# Side-chain swaps in an antibody Fv against a gammaproteobacterial RNA-binding protein

The target was an RNA-binding protein from Gammaproteobacteria, or possibly one domain of it: MEVIKTLRPGDSGTKKLTERYGDRLVCVRYRKDEAKKRRYTTIELIVDEGPVDQNKLYRLSPEERSLSVGVYIAKGDLATRKLVIEAGGVYDRLADLWRLPLGKVVKMGMVERLRQG

The starting Fv, numbered sequentially along each chain, was: VH: EVQLQESGPSLVKPSQTLSLTCSVTGDSITDYNWSWIRKFPGNKLEYMGYIDDYGNTYYHPSLKSRISITRDTSKNQYYLQLNSVTTEDTATYYCARTAFSYWGQGTSVTVSS VL: DIVLTQSPATLSVTPGDSVSLSCRASQSVDEFLHWYQQKSHESPRLLIKYASESVSGIPSRFSGSGSGTDFTLSINSVETEDFGMYFCQQLLLRPLTFGGGTKLEIK

In silico complex, binder last:
Amino acid sequence: MEVIKTLRPGDSGTKKLTERYGDRLVCVRYRKDEAKKRRYTTIELIVDEGPVDQNKLYRLSPEERSLSVGVYIAKGDLATRKLVIEAGGVYDRLADLWRLPLGKVVKMGMVERLRQG
Amino acid sequence: EVQLQESGPSLVKPSQTLSLTCSVTGDSITDYNWSWIRKFPGNKLEYMGYIDDYGNTYYHPSLKSRISITRDTSKNQYYLQLNSVTTEDTATYYCARTAFSYWGQGTSVTVSS
Amino acid sequence: DIVLTQSPATLSVTPGDSVSLSCRASQSVDEFLHWYQQKSHESPRLLIKYASESVSGIPSRFSGSGSGTDFTLSINSVETEDFGMYFCQQLLLRPLTFGGGTKLEIK
Repeated sequence: MEVIKTLRPGDSGTKKLTERYGDRLVCVRYRKDEAKKRRYTTIELIVDEGPVDQNKLYRLSPEERSLSVGVYIAKGDLATRKLVIEAGGVYDRLADLWRLPLGKVVKMGMVERLRQG
Repeated sequence: EVQLQESGPSLVKPSQTLSLTCSVTGDSITDYNWSWIRKFPGNKLEYMGYIDDYGNTYYHPSLKSRISITRDTSKNQYYLQLNSVTTEDTATYYCARTAFSYWGQGTSVTVSS
Repeated sequence: DIVLTQSPATLSVTPGDSVSLSCRASQSVDEFLHWYQQKSHESPRLLIKYASESVSGIPSRFSGSGSGTDFTLSINSVETEDFGMYFCQQLLLRPLTFGGGTKLEIK
């Protein structure tokens, strides 16, 4: 089926489908099939979603996942410190860093907090 | 519902190795840190160590030369091995999950000739 | 090692009394302190997490306060089921350590 036109949510002609499917609607496409002499309106929907950190964890080797690394967490960020403690992280007072496996850091979405020390 | 159950001998002779098993149901041992804690006569608690979700271990410095914590993920069990025991290792031994919301019932171990 | 000193060692009370149990750390542990109850022949039960946070299934008569080095567990209107041992535990620095306990007993 050949795509003739692609419309995004908010474009003219998408109001009904946008109301029905909400934020799950990616696009609306008009298509034709010359062999069957028919035209179609098709939509793309988000049917599953998740954080990108799961994909990063999948790409780490077993050895990489188990590496002990340090993350920075500001002293006033009590909520993040609790999450790291519950994950089994350990405070390294000399470095002012929290130590836990790299696999956990990726899984918890904390890669931006990685520090050397 | 997470449940932990300790099992093993209740009597061990000095210089032998104490071996205990923690059986976990309702949770996977690959998802959290799994700890061993003991309570001495006189109600003193000691944190012995843990095994994490990747198989890495932490041990109390005073036990580091004698302790081993291992796991079998296919059985959903983790293990304590304490070598060269003395009468001072007589205690009730507990397994527990990280943050210590879930504890086993405890198993009493006496080290005596 | 961080030493946690609990006082008093024994506290004798009548049901209905309100009581406070003290835990003092040798160094700051910030808010990273838990409270446990242990009755005879039972495993420890988590009562208060992170100095003052409630735990699901724990009666509201239990509350915690403090930060840094000085912590208090309060029991408002003690019930007969509350008698037993109470321990504090710090979770900030390795090795993780427990207090020596306070025995709450009937007067």

Every structure described here, and every gain, loss or tie in binding, was estimated by computation rather than measured.

## Light-chain tyrosine 50 to leucine and leucine 91 to glutamate

For this binder, changing light-chain tyrosine 50 to leucine and leucine 91 to glutamate was predicted to hinder binding severely. Tyr50 had rested against target Lys82 and hydrogen-bonded to Glu86, while Leu91 had grazed target Ile85. The variant could not be placed reliably on the target. Either the missing hydroxyl or a charge beside a hydrophobic side chain may have been responsible. The starting design remained the incumbent, the best so far.

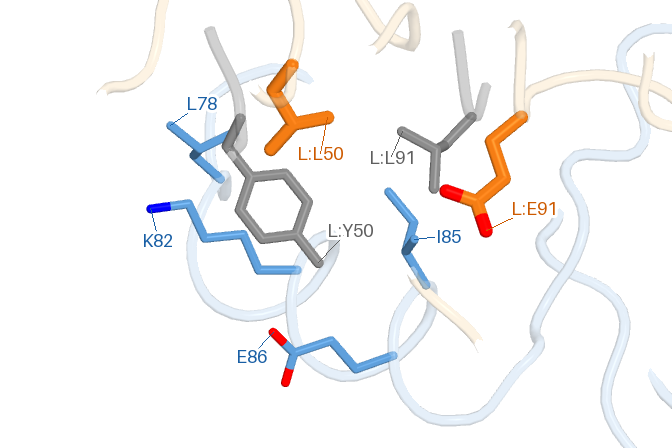
Light-chain tyrosine 50 to leucine and leucine 91 to glutamate, with old side chains in gray, new ones in orange, and target Leu78, Lys82, Ile85 and Glu86 in blue. Dashes in these pictures mark polar contacts in a single prediction; the text goes by what most predictions agree on, which may be fewer bonds.

## Light-chain phenylalanine 32 to tyrosine

The light-chain phenylalanine 32 to tyrosine swap sharply reduced predicted affinity and was dropped. Phe32 had lain against target Leu78, Arg81 and Ile85. No dependable model of the new complex emerged, but the only addition was a hydroxyl, which suggested that the site had little tolerance for extra length or polarity.

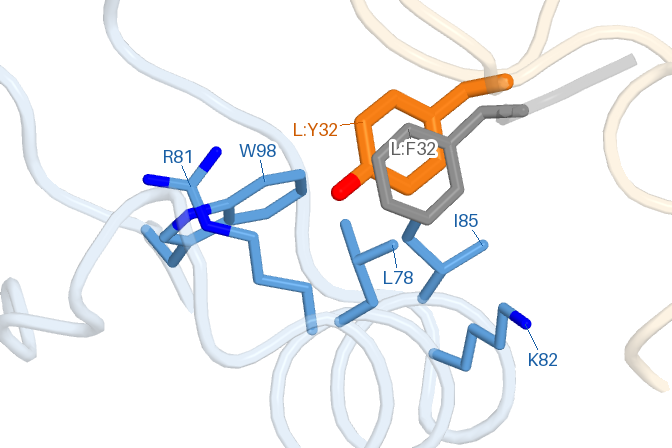
Light-chain phenylalanine 32 to tyrosine, with target Leu78, Arg81, Ile85 and Trp98.

## Heavy-chain tyrosine 54 to glutamate

As modelled, heavy-chain tyrosine 54 to glutamate was a non-event for binding. The ring had covered target Arg65, Pro101 and Gly103, whereas glutamate only brushed Arg65, Gly103 and Lys107.

Other contacts shifted too. Heavy-chain Asp52 gained packing and a salt bridge with target Lys104, and heavy-chain Asn33 hydrogen-bonded to the backbone of target Ala87. Meanwhile, heavy-chain Asn56 lost its bond to the backbone of target Ser66, and heavy-chain Asp53 and light-chain Leu93 stopped packing against target Lys104 and Arg93, respectively. These changes apparently cancelled out, and the incumbent stayed.

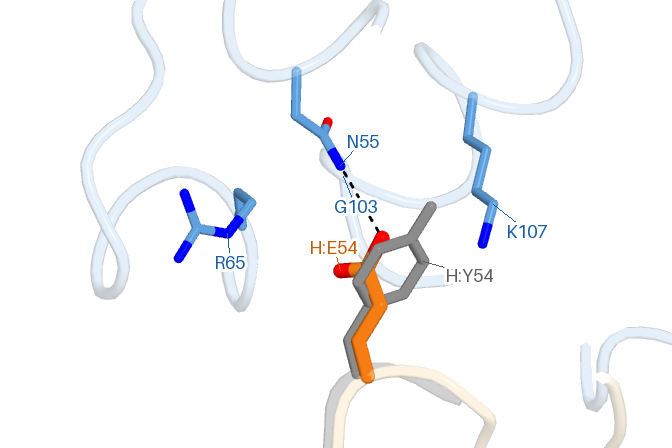
Heavy-chain tyrosine 54 to glutamate, with the old binder superimposed on the new pose near target Arg65, Gly103 and Lys107.

## Heavy-chain asparagine 33 to serine and aspartate 53 to asparagine

Computationally, the variant carrying heavy-chain asparagine 33 to serine and aspartate 53 to asparagine bound far less favorably than the incumbent. Asn33 had skimmed target Ala87, Gly88 and Lys104, and Asp53 had packed against Lys104 in a salt bridge. Shortening one residue and neutralizing the other left no trustworthy pose. Their effects could not be separated, and neither swap was kept.

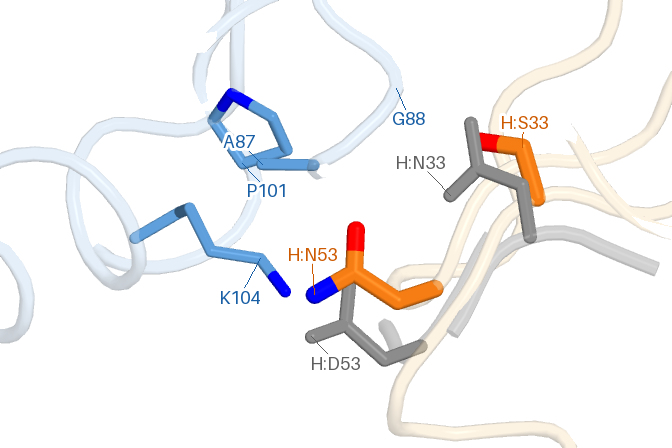
Heavy-chain asparagine 33 to serine and aspartate 53 to asparagine, with target Ala87, Gly88, Pro101 and Lys104.

## Heavy-chain threonine 98 to lysine

For this binder, heavy-chain threonine 98 to lysine greatly hindered predicted binding and was discarded. Thr98 had sat against target Glu86. Although lysine offered a complementary charge, the variant found no convincing position, perhaps because the long side chain could not fit where compact threonine had.

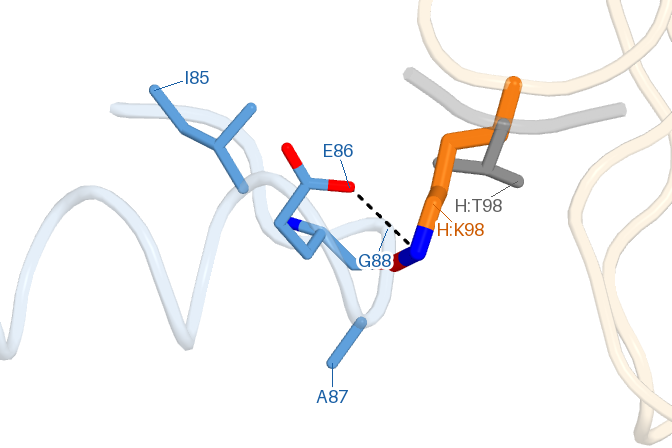
Heavy-chain threonine 98 to lysine, with target Ile85, Glu86, Ala87 and Gly88.

## Light-chain phenylalanine 32 to arginine and tyrosine 50 to phenylalanine

Swapping light-chain phenylalanine 32 to arginine and tyrosine 50 to phenylalanine reduced computed affinity steeply. The first swap put a long, charged group where a ring had met target Leu78, Arg81 and Ile85. The second removed the hydroxyl that could bond to target Glu86. Either might have been costly, but the new pose was too uncertain to tell, and the incumbent held.

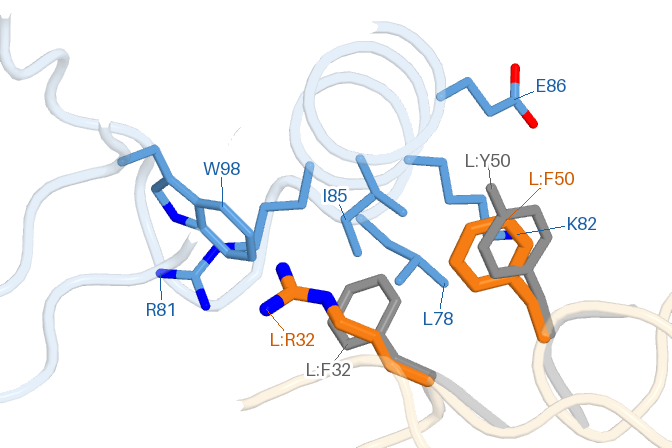
Light-chain phenylalanine 32 to arginine and tyrosine 50 to phenylalanine, superimposed on the earlier pose near target Leu78, Arg81, Lys82, Ile85 and Glu86.

## Heavy-chain aspartate 53 to serine and light-chain phenylalanine 32 to leucine

Taken together, heavy-chain aspartate 53 to serine and light-chain phenylalanine 32 to leucine were a predicted gain for binding. Ser53 gave up the salt bridge to target Lys104 and kept only a glancing contact. Leu32 retained target Ile85 but exchanged Leu78 and Arg81 for Trp98, while light-chain Asp30 moved its salt bridge from target Lys75 to Arg81.

A smaller nonpolar residue may have fitted this patch better and freed Arg81 to pair, consistent with the poor showing of tyrosine and arginine. Neither swap was tested alone, however, so the credit belonged to the pair. This variant became the incumbent.

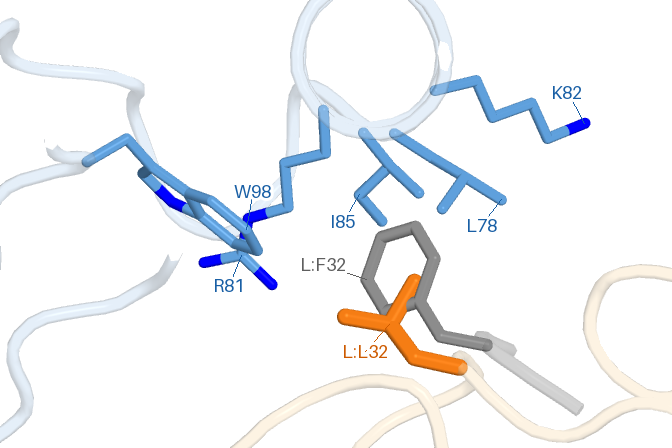
Light-chain phenylalanine 32 to leucine, with target Leu78, Arg81, Ile85 and Trp98.

## Light-chain glutamate 53 to tyrosine

Computationally, the binder carrying light-chain glutamate 53 to tyrosine bound much less favorably than the new incumbent and was set aside. Glu53 had formed a salt bridge with Lys82 on a target helix. The variant lacked a reliable binding mode, plausibly because a bulky neutral ring could not replace that charge pair.

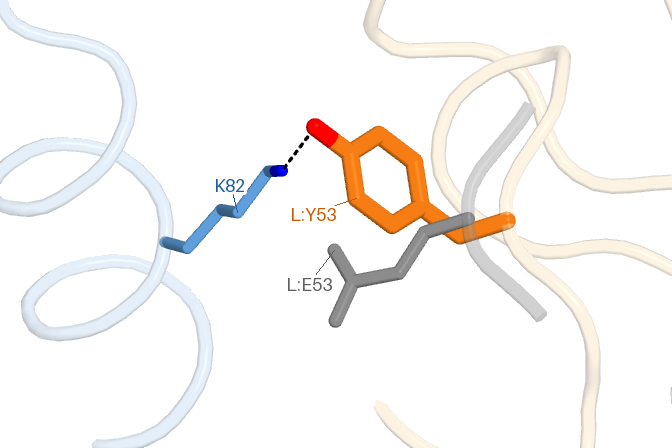
Light-chain glutamate 53 to tyrosine, with target Lys82.

## Heavy-chain tyrosine 54 to lysine

For this binder, heavy-chain tyrosine 54 to lysine was predicted to hinder binding. In the incumbent, the ring spanned target Arg65, Ser66, Pro101 and Gly103, of which lysine kept only Ser66. Glutamate had earlier shed the ring's packing at no net cost, so a positive charge near target Arg65 and Lys104 may have made the difference, although the two swaps were made in different backgrounds. Tyrosine was retained.

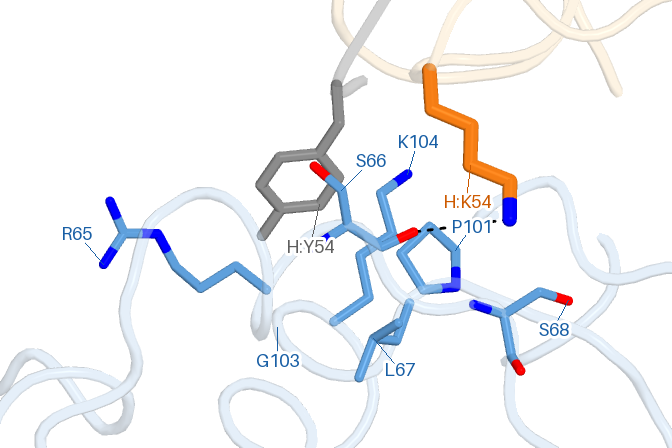
Heavy-chain tyrosine 54 to lysine, with target Arg65, Ser66, Pro101, Gly103 and Lys104.

## Heavy-chain tyrosine 32 to methionine and light-chain tyrosine 50 to leucine

Swapping heavy-chain tyrosine 32 to methionine and light-chain tyrosine 50 to leucine greatly reduced modelled affinity. Both tyrosines had engaged target Glu86, the first by packing and the second by a hydrogen bond. The variant had no credible pose and was dropped. Every variant lacking light-chain Tyr50 had now fared badly, which implicated that residue, though a second swap had always been present.

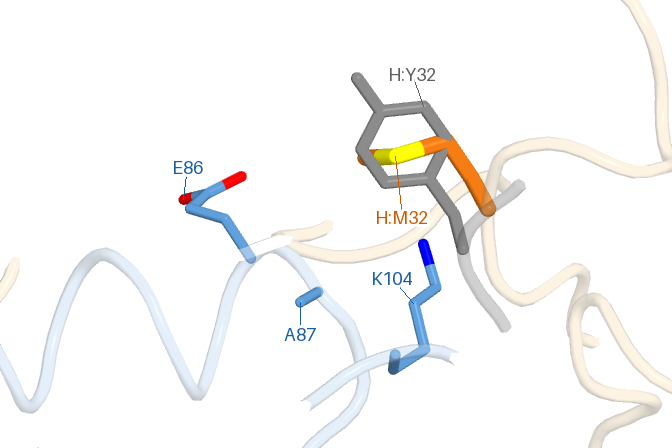
Heavy-chain tyrosine 32 to methionine, superimposed on the earlier pose near target Glu86, Ala87 and Lys104.

## Heavy-chain alanine 99 to lysine and light-chain leucine 93 to tyrosine

On the computed evidence, heavy-chain alanine 99 to lysine with light-chain leucine 93 to tyrosine was a large loss for binding. Lys99 pressed against target Glu86, which alanine had scarcely reached, and Tyr93 added target Tyr91 to the leucine's contact with Arg93. These fuller contacts did not explain the loss. Neither swap was carried forward.

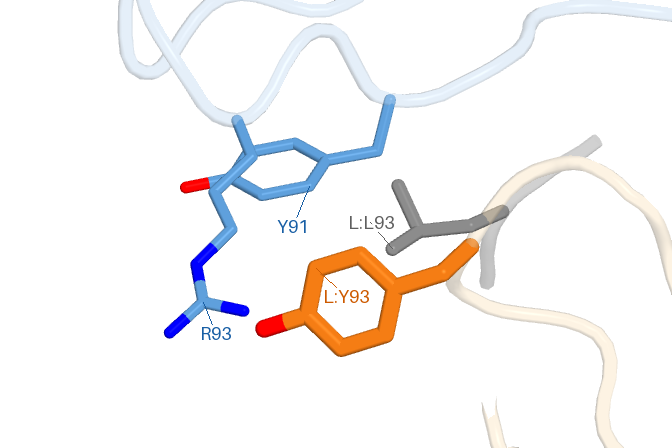
Light-chain leucine 93 to tyrosine, with target Tyr91 and Arg93.

## Heavy-chain aspartate 52 to glutamate

Computationally, the variant with heavy-chain aspartate 52 to glutamate bound less favorably than the incumbent. Asp52 had lightly touched target Pro101, and the longer acid added only a marginal contact with Ser66. So small a change offered no clear reason for the decline. Aspartate stayed.

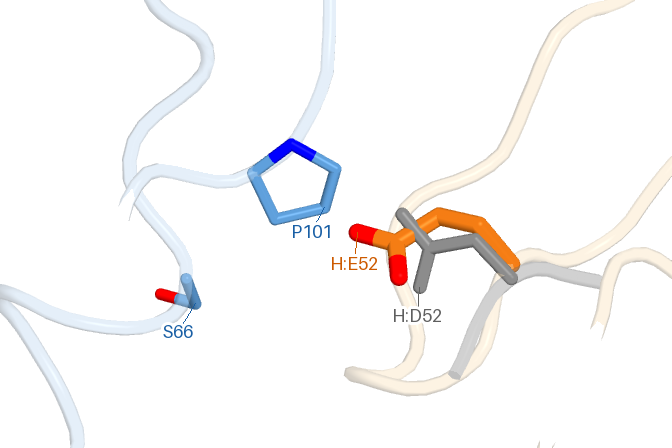
Heavy-chain aspartate 52 to glutamate, with target Ser66 and Pro101.

## Light-chain aspartate 30 to lysine

For this binder, light-chain aspartate 30 to lysine was predicted to hinder binding badly. Asp30 had been paired with target Arg81, so reversing its charge probably turned attraction into repulsion. The complex could no longer be modelled with confidence, and the incumbent stood.

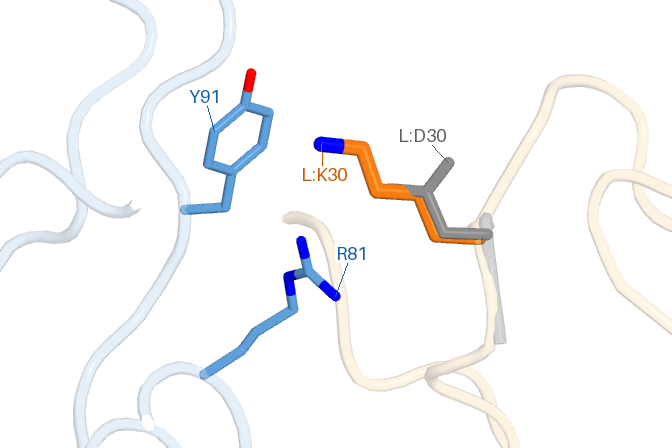
Light-chain aspartate 30 to lysine, with target Arg81 and Tyr91.

## Heavy-chain tyrosine 32 to asparagine

The heavy-chain tyrosine 32 to asparagine swap was roughly neutral for predicted affinity and was not adopted. The ring's packing against target Glu86 gave way to faint contacts with Glu86 and Lys104, while light-chain Tyr50 gained packing against target Ile85. The heavy-chain ring thus seemed dispensable, which cast further suspicion on the loss of light-chain Tyr50 in the methionine variant.

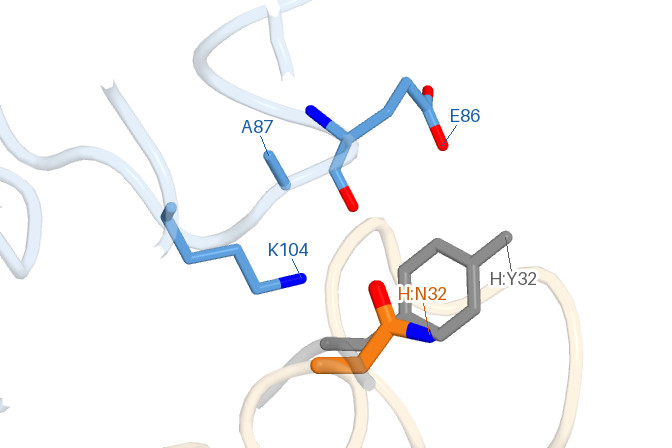
Heavy-chain tyrosine 32 to asparagine, with target Glu86, Ala87 and Lys104.

## Light-chain arginine 94 to tyrosine

As modelled, light-chain arginine 94 to tyrosine was a gain for binding, and the variant became the incumbent. Both side chains lay against Val90 on a target strand, so the partner did not change. An aromatic ring may simply have covered that nonpolar residue better than a flexible, charged chain.

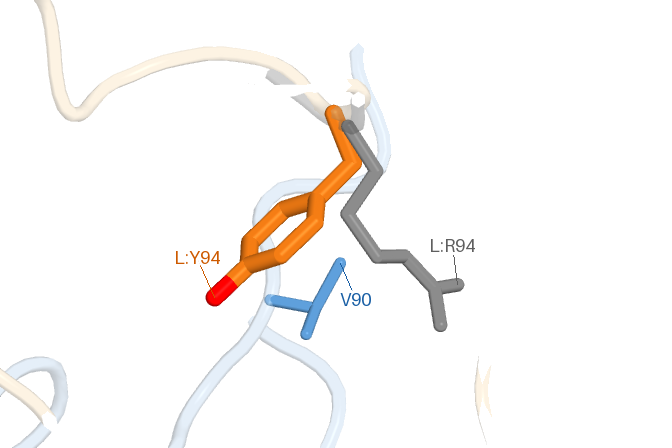
Light-chain arginine 94 to tyrosine, with target Val90.

## The resulting design and the target's preferences

The best design combined heavy-chain aspartate 53 to serine with light-chain phenylalanine 32 to leucine and arginine 94 to tyrosine. It was predicted to bind far better than the starting Fv, with moderate confidence in the modelled interface.

Its sequence was: VH: EVQLQESGPSLVKPSQTLSLTCSVTGDSITDYNWSWIRKFPGNKLEYMGYIDSYGNTYYHPSLKSRISITRDTSKNQYYLQLNSVTTEDTATYYCARTAFSYWGQGTSVTVSS VL: DIVLTQSPATLSVTPGDSVSLSCRASQSVDELLHWYQQKSHESPRLLIKYASESVSGIPSRFSGSGSGTDFTLSINSVETEDFGMYFCQQLLLYPLTFGGGTKLEIK

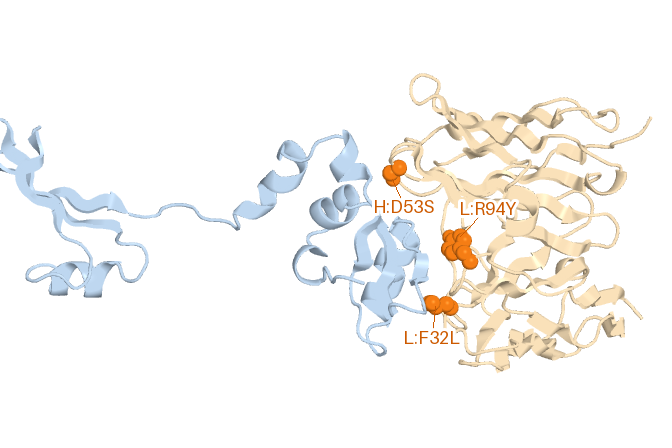
The whole final complex, with the target in pale blue, the binder in pale orange and side chains that differ from the start as orange spheres.

Along the target helix bearing Arg81, Lys82, Ile85 and Glu86, the predictions favored nonpolar packing flanked by acids. Light-chain Asp30 and Glu53 paired with the two basic residues, and compact light-chain Leu32 lay against target Ile85 and nearby Trp98. Light-chain Tyr50 and heavy-chain Thr98 met target Glu86 with a hydrogen bond and a short side chain, respectively. On the target's strands, the favored residues were hydrophobic or aromatic, with light-chain Leu92 and Leu93 against target Tyr91 and light-chain Tyr94 against target Val90, though position 92 was never varied.

Parts of the heavy chain were more forgiving. Position 32 accepted asparagine, position 54 accepted glutamate, and the best design did without the salt bridge from position 53. The predictions argued against removing either of those light-chain acids, putting a larger or more polar residue at light-chain position 32, lengthening heavy-chain Asp52, placing lysine at heavy-chain position 54 or 98 and, less directly, replacing light-chain Tyr50.